Mutating a minibinder against an Actinomycetota amino acid-binding protein

The target was an amino acid-binding protein from Actinomycetota, possibly a single domain of it: MLARLRVSVPDRPGSLGLLTSAVGGASGDIVRLEVLESGSGRALDDLFVEVRDGAHLDRVAERVAAVRGVSVEGLQRTAPPVSGHAELELAAAVVARPEDALRTAVDMLPGSVGADWAALLRWGTDGAAVAVLGASTGCPGLAADDVTGALRLRPLTGPWGEGALLPVEAGALGLLVVRTGGPAFHRSELWRLGQLGEVVGSAARLRGAPVA

The starting design was a 70-residue minibinder: GDDDAPVDLTVTFDFSGSRDGEPVSFSLPLPFHAESREDLELIERITDAVARLFAGRSLRYSLILERYSR

Predicted structure:
Amino acid sequence: MLARLRVSVPDRPGSLGLLTSAVGGASGDIVRLEVLESGSGRALDDLFVEVRDGAHLDRVAERVAAVRGVSVEGLQRTAPPVSGHAELELAAAVVARPEDALRTAVDMLPGSVGADWAALLRWGTDGAAVAVLGASTGCPGLAADDVTGALRLRPLTGPWGEGALLPVEAGALGLLVVRTGGPAFHRSELWRLGQLGEVVGSAARLRGAPVA
Amino acid sequence: GDDDAPVDLTVTFDFSGSRDGEPVSFSLPLPFHAESREDLELIERITDAVARLFAGRSLRYSLILERYSR
């Protein structure tokens, strides 16, 4: 099974080697590593680790947490498979069929950012979410009033877990993407979601589609 | 079509580099159809956003994966 370990480490030579040795020493396999933030003496990384089961994951996490100066900031016990360019694949799919851009984004966004589900919502003129227009597989019985606050690129928490809200039409339409068990969306992840929102929103406004 | 005749275009993003002397490449073609100047402006916004995703992800990501591949 694939899992995500969000770790804070000293930002100095050798820190990454100690992490990989700790994971390997617990018989985990690092499939992917993402640096979310670095500088100011520390780095925040996501380690994507292949493990046999939940007990194996716990041993890997314990070994990683035992490394000097390392702290485990978050854990996603079952991460979906994420290709090295899944966000770009979403962009390509949206562009290929602009008339379906919003539906495509709802369906593909969870897999593209390692989340559990997504939904498209409409905002009213008073600045509150007023309707759920569509949702991906795995979305619960989401009510619009479970998505609080203004339509802005931001993290948010709700009864459904840790989310990110990204506008696709200013003042009107937004996508919510959710990790039910966390971790929260980091600001570097939000920045990338902002770019995806720009692609989706602009594609939805195109008047024509590419000829196949 | 007239003076604003529809245009088909493909914007292709190419990434190339090396790992241990072996070439590594990735190509992302984005086909578009534009019916107006507004469509061309939207296509520019799309391609700019894709370029930012590519630059911010592909460089850092490729280096990390190459370090952890066996």

The site was largely helical, with a hydrophobic surface formed by target Leu88, Ala92, Val95, Leu196, Val199 and Leu206 and bordered by charged residues such as Glu87, Arg192 and Glu198. The binder laid its second strand and a long helix across it, the helix running on to target Leu33. All structures and changes in binding described here were computed, not measured.

The first variant was Gly56Asp + Tyr68Leu, both in the binder's helix. Gly56 had only grazed target Arg192, and Tyr68 had rested on target Leu33. The predicted hold on the target was stronger, and this became the current lead. Asp56 lay against target Trp191 and formed a salt bridge with Arg192, Leu68 met target Leu16, and binder Glu38 and Arg67 paired with target Arg205 and Asp45. Charge pairing, a better hydrophobic fit or both may have helped.

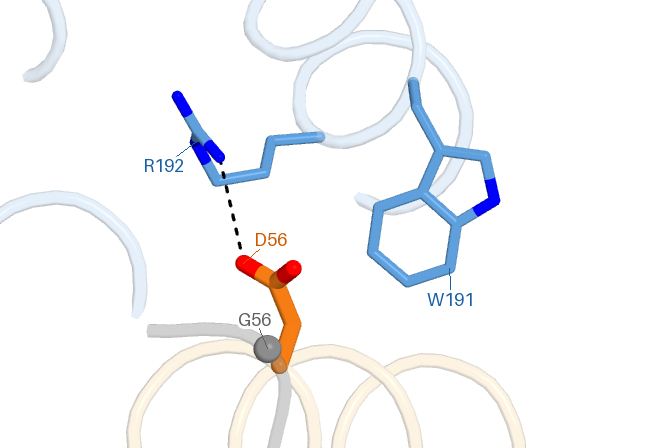
Gly56Asp beside target Trp191 and Arg192, with the old residue gray, the new one orange and the target's residues blue. Here and below, any dashes link polar atoms that lie close in one sampled model; the text follows the consensus of the predictions, so the two can differ.

Phe32Leu + Leu53Glu changed a strand residue that touched target Val95 and a helix residue nestled against target Arg192, Gln195 and Leu196. This variant was predicted to bind far worse and could not be placed reliably. A carboxylate would plausibly be costly beside Leu196, but there were no dependable contacts to check.

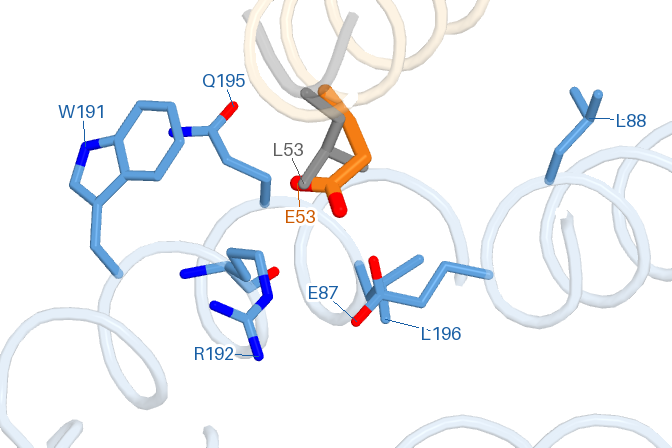
Leu53Glu with target Leu88, Arg192, Gln195 and Leu196.

Next came His33Arg + Arg52Asn + Arg57Gln. Binder His33 had touched target Gly208 and Ala209, Arg52 had engaged target Trp191 and Gln195, and Arg57 had bonded to target Glu34 and the Gly84 backbone. Once these were introduced, the design became a tighter binder in the prediction and took over as the current lead. Arg33 kept the Ala209 contact, Asn52 kept its predecessor's packing and hydrogen bond, and Gln57 traded the Glu34 salt bridge for a hydrogen bond to target His85. Neutral amides may suit the surroundings of target Arg192 better than arginines, though no mutation was isolated.

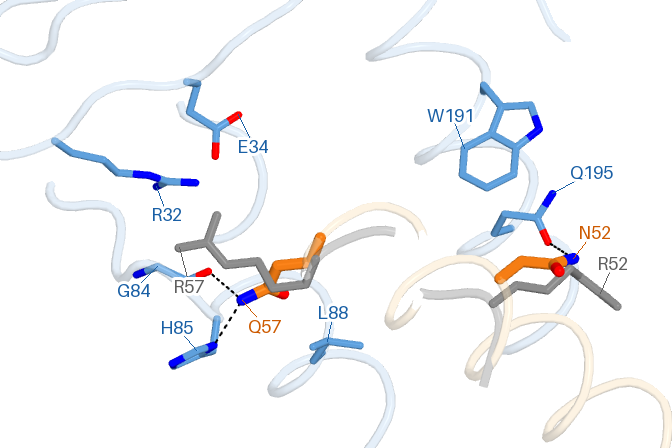
Arg57Gln and Arg52Asn with target Glu34, Gly84, His85, Trp191 and Gln195.

In Phe32Leu + Glu35Lys + Asp39Leu, the old residues had contacted target Val95, Gly208 and the Leu206 to Gly208 loop, respectively. Binding would probably be severely compromised, and no trustworthy pose emerged. Leucine cannot make the hydrogen bonds that Asp39 made to that loop's backbone, which was one likely cost.

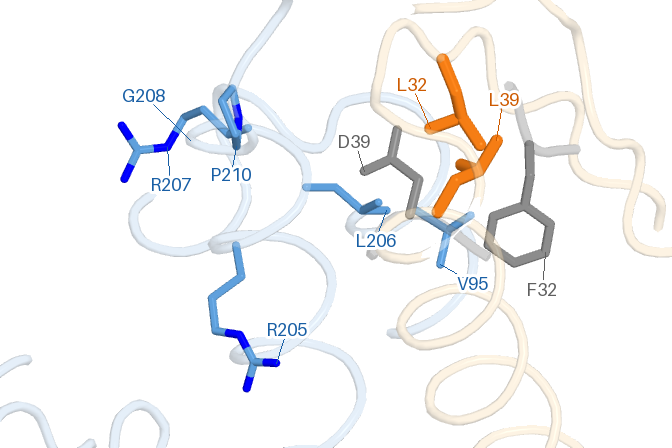
Asp39Leu and Phe32Leu with target Val95, Leu206, Arg207 and Gly208.

Arg33His + Asp56Gly + Leu68Tyr restored starting residues where the current lead touched target Ala209, Trp191, Arg192 and Leu16. Set against that lead, its computed binding was far inferior. His33 regained target Gly208, but Gly56 and Tyr68 found no lasting partner, suggesting that the lost helix contacts mattered.

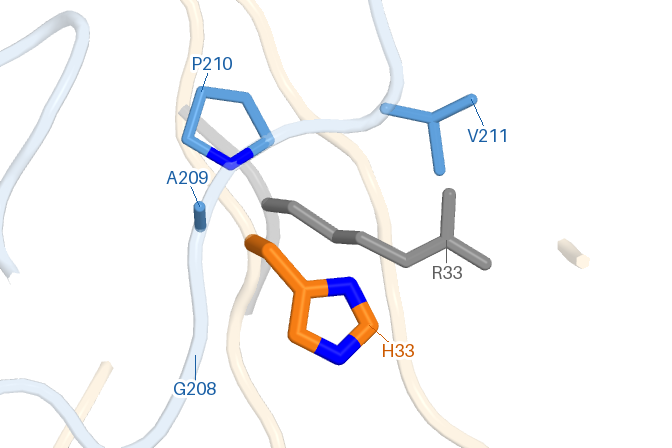
Arg33His beside target Gly208, Ala209 and Pro210.

Leu42Ser + Leu63Gln replaced two helix leucines, the first lying on target Ser202, Arg205 and Leu206, the second without a steady partner. The modelled interaction kept about the same strength, and the current lead stayed. Ser42 still touched Ser202 and Leu206, while Gln63 brushed target Val35 and Ser38. Neither position seemed to need a large hydrophobic side chain.

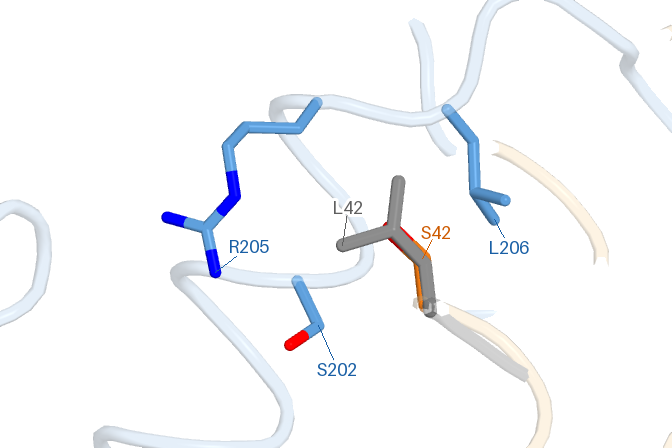
Leu42Ser with target Ser202, Arg205 and Leu206.

Asp56Asn + Leu63Tyr removed the charge facing target Arg192 and enlarged the unengaged Leu63. The predicted hold was essentially unchanged, and neither mutation was kept. Asn56 still lay against target Trp191 and Arg192, while Tyr63 hydrogen-bonded to target Asp11 and touched Val35 and Ser38. Either the salt bridge was dispensable or the tyrosine made up for it.

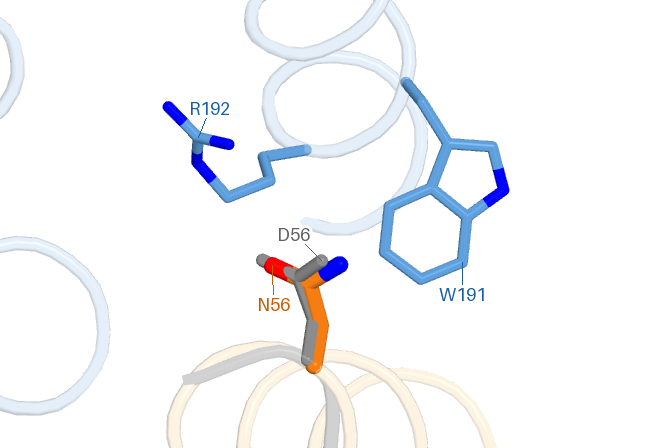
Asp56Asn beside target Trp191 and Arg192.

Arg45Lys + Leu53Met + Arg67Pro altered the leucine against target Leu196 and two arginines, the first paired with target Glu198 and the second with target Asp11 and Asp45. This variant was predicted to bind much worse. Met53 kept target Gln195 and Leu196 but lost Arg192, and the arginines' salt bridges vanished, as did that of binder Asp56. Proline may also have disturbed the helix.

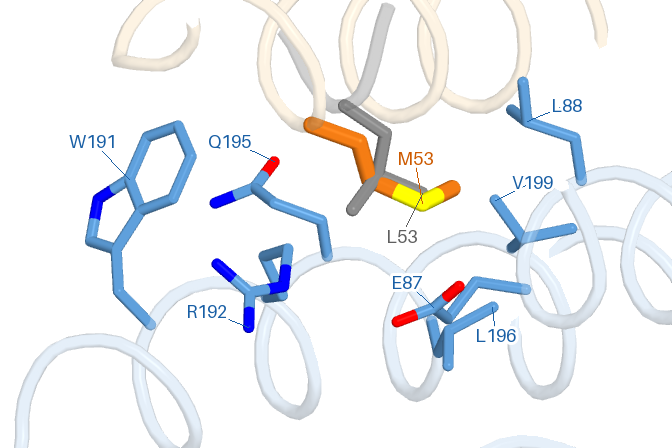
Leu53Met with target Arg192, Gln195 and Leu196.

Phe32Ile + Asn52His changed the residues touching target Val95 and target Trp191 and Gln195, respectively. With both introduced, the design became a far weaker binder in the model. The new side chains kept those partners, so local contacts did not explain the drop. Binder Phe26, Leu28 and Pro31 each lost a contact, however, hinting at a shifted strand.

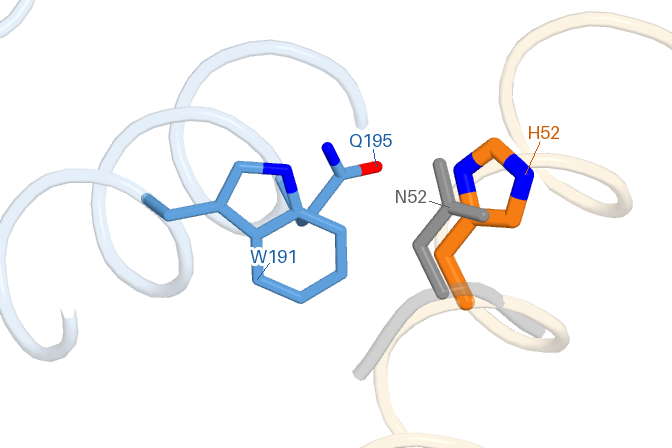
Asn52His beside target Trp191 and Gln195.

Leu53Trp + Gln57His put rings in place of the leucine on target Arg192, Gln195 and Leu196 and the glutamine bonded to target Gly84 and His85. Binding would be expected to suffer badly. Trp53 left Gln195 and Leu196 for target Glu87 and Leu88, probably being too bulky for the leucine's place, and His57 lost the hydrogen bonds.

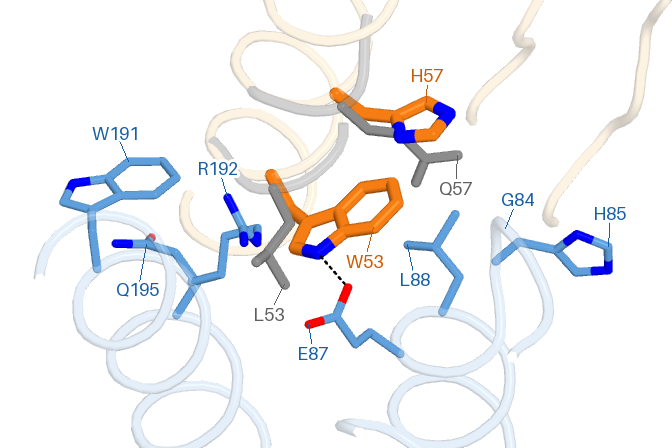
Leu53Trp and Gln57His with target Gly84, His85, Glu87, Leu88 and Arg192.

In Leu30Tyr + Phe54Leu + Leu63Thr, binder Leu30 had touched target Ala92, Phe54 had touched target Leu88, and Leu63 had no regular partner. Compared with the current lead, predicted binding was inferior. Tyr30 added target Val95, Leu54 kept Leu88, and Thr63 reached target Val35. Yet binder Phe26 and Leu28 came off Leu88, perhaps outweighing those gains.

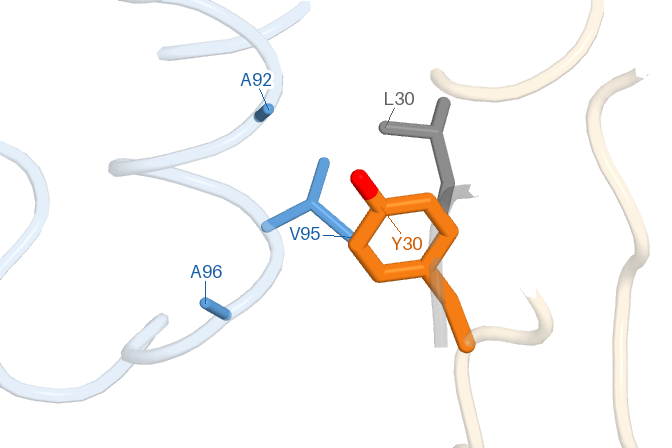
Leu30Tyr with target Ala92, Val95 and Ala96.

Asp39Ser + Ile64Val shortened the aspartate bonded to the backbone of target Arg207 and Gly208 and the isoleucine on target Leu33 and Val35. The computed interaction lost strength. Ser39 only skimmed target Leu206, Val64 lost Val35, and binder Pro31, Arg33 and Glu35 let go of the target's terminal loop, which Asp39 had probably helped to anchor.

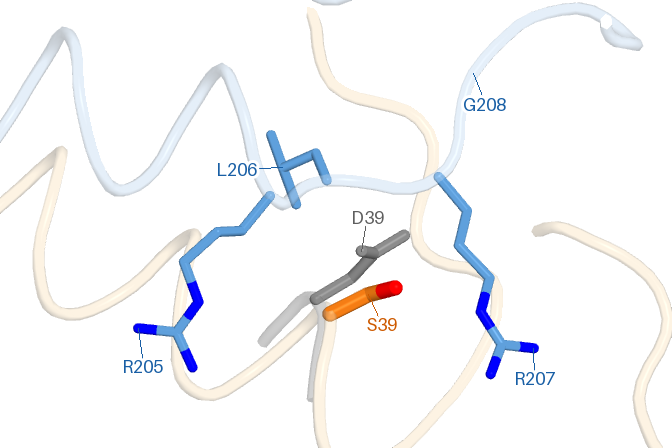
Asp39Ser beside target Leu206, Arg207 and Gly208.

Phe32Lys + Glu35Lys placed lysines where the binder met target Val95 and Gly208. The predicted hold was far weaker. Lys32 had no stable contact, Lys35 sat near the similarly charged target Arg207, and several strand contacts disappeared. Lost hydrophobic packing and repulsion may both have contributed.

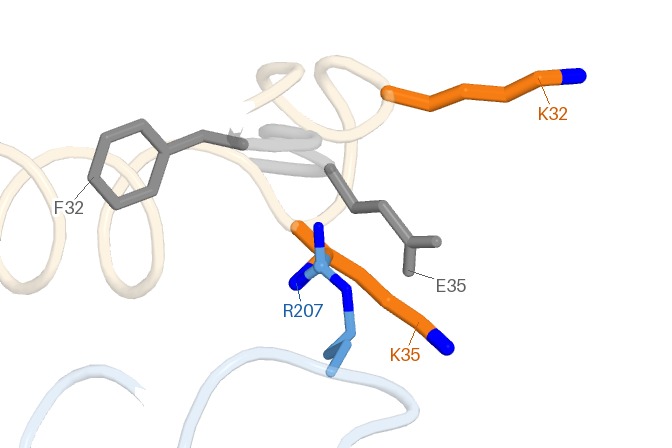
Glu35Lys and Phe32Lys with target Arg207, the old binder laid onto the new pose.

Val50Leu + Leu53Phe + Arg70Asn followed. Val50 had grazed target Leu88, Ala91 and Val199, Leu53 had its usual place by target Leu196, and the terminal Arg70 had held target Asp11, Pro13 and Gly14. This variant was predicted to bind worse. Leu50 settled against Ala91 and Val199 and Phe53 added target Glu87, but Asn70 disengaged and binder Gln57 lost its hydrogen bonds. The extra packing apparently did not repay those losses.

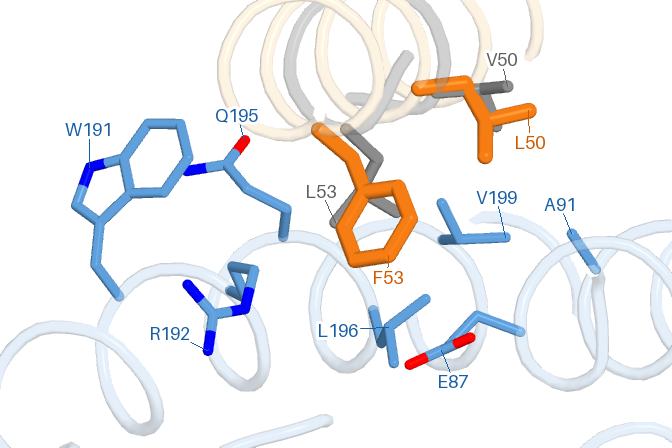
Leu53Phe and Val50Leu with target Glu87, Ala91, Leu196 and Val199.

Phe26Leu + Leu28Ala + Asp39Leu changed strand residues covering target His85, Leu88 and Ala92, along with the aspartate holding the target's terminal loop. Once they were introduced, the design became a much weaker predicted binder, with no reliable placement. Plausibly, both the strand's packing and the loop's hydrogen bonds suffered.

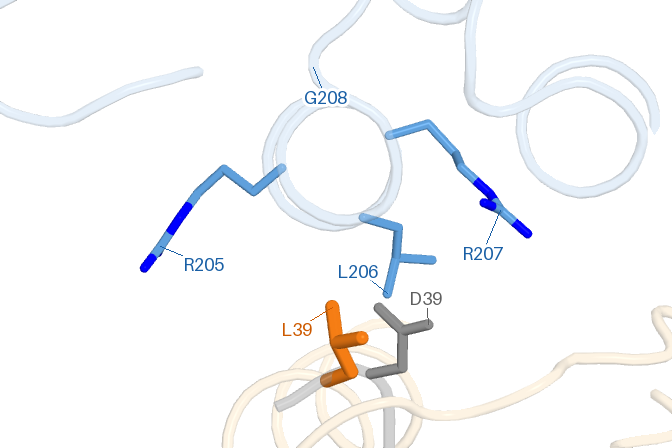
Asp39Leu with target Leu206, Arg207 and Gly208.

Phe32Ile + Leu53Ile put beta-branched side chains at the positions facing target Val95 and Leu196. Binding would probably be heavily compromised, according to the model. Ile32 still touched Val95 and Ile53 exchanged target Arg192 for Leu88, while binder Leu28, Pro31 and Asp39 lost contacts. Shape seemed to matter beyond hydrophobicity at one or both positions.

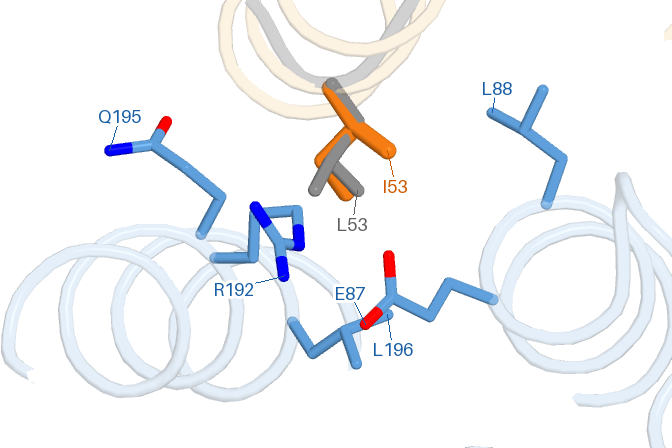
Leu53Ile with target Leu88, Arg192, Gln195 and Leu196.

In Leu53Tyr + Arg67Val + Leu68Met, Leu53 had lain against target Arg192, Gln195 and Leu196, Arg67 had bridged target Asp11 and Asp45, and Leu68 had touched target Leu16. Against the current lead, computed binding was inferior. Tyr53 hydrogen-bonded to target Glu87 but left Gln195 and Leu196, as tryptophan had. Val67 touched target Leu33 and Met68 had no steady partner, probably a poor exchange for the former contacts.

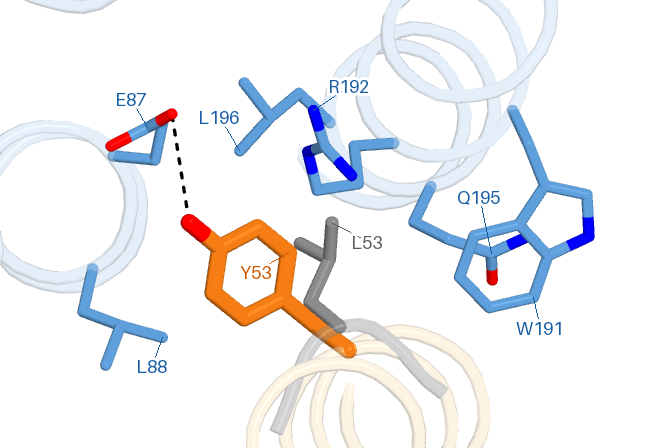
Leu53Tyr with target Glu87, Leu88 and Arg192.

The best design overall was the third variant, carrying Gly56Asp + Tyr68Leu and His33Arg + Arg52Asn + Arg57Gln. It had a confidently modelled interface and was predicted to bind far better than the start. Its sequence was: GDDDAPVDLTVTFDFSGSRDGEPVSFSLPLPFRAESREDLELIERITDAVANLFADQSLRYSLILERLSR

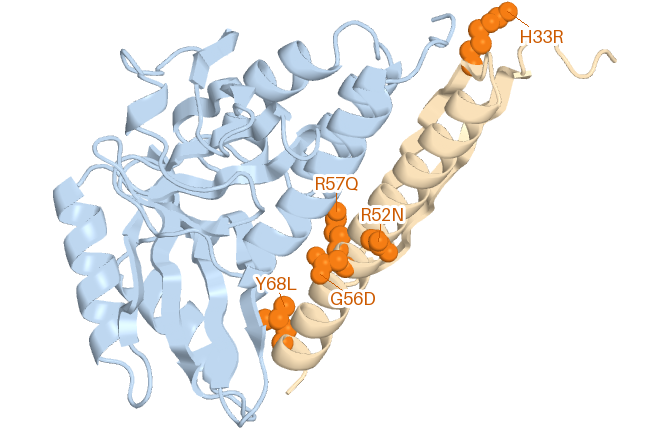
The final complex, with the target pale blue, the binder pale orange and side chains that differ from the start as orange spheres.

The predictions favored a hydrophobic binder face, with Phe26, Leu28, Leu30, Phe32 and Phe54 over target Leu88, Ala92 and Val95, and Ile46 and Leu53 against target Val199 and Leu196. Every variant that replaced Phe32 or Leu53 fared worse, although each carried other mutations too. Around that face, the favored design had Asp39 bonding to the target's loop backbone, amides at 52 and 57, a short polar residue at 56 against target Arg192, leucine at 68 on target Leu16, and arginines at 67 and 70 facing target aspartates. Binder positions 42 and 63 appeared tolerant. The predictions argued against charging or reshaping the hydrophobic face, putting proline in the helix, and giving up established polar contacts for extra packing.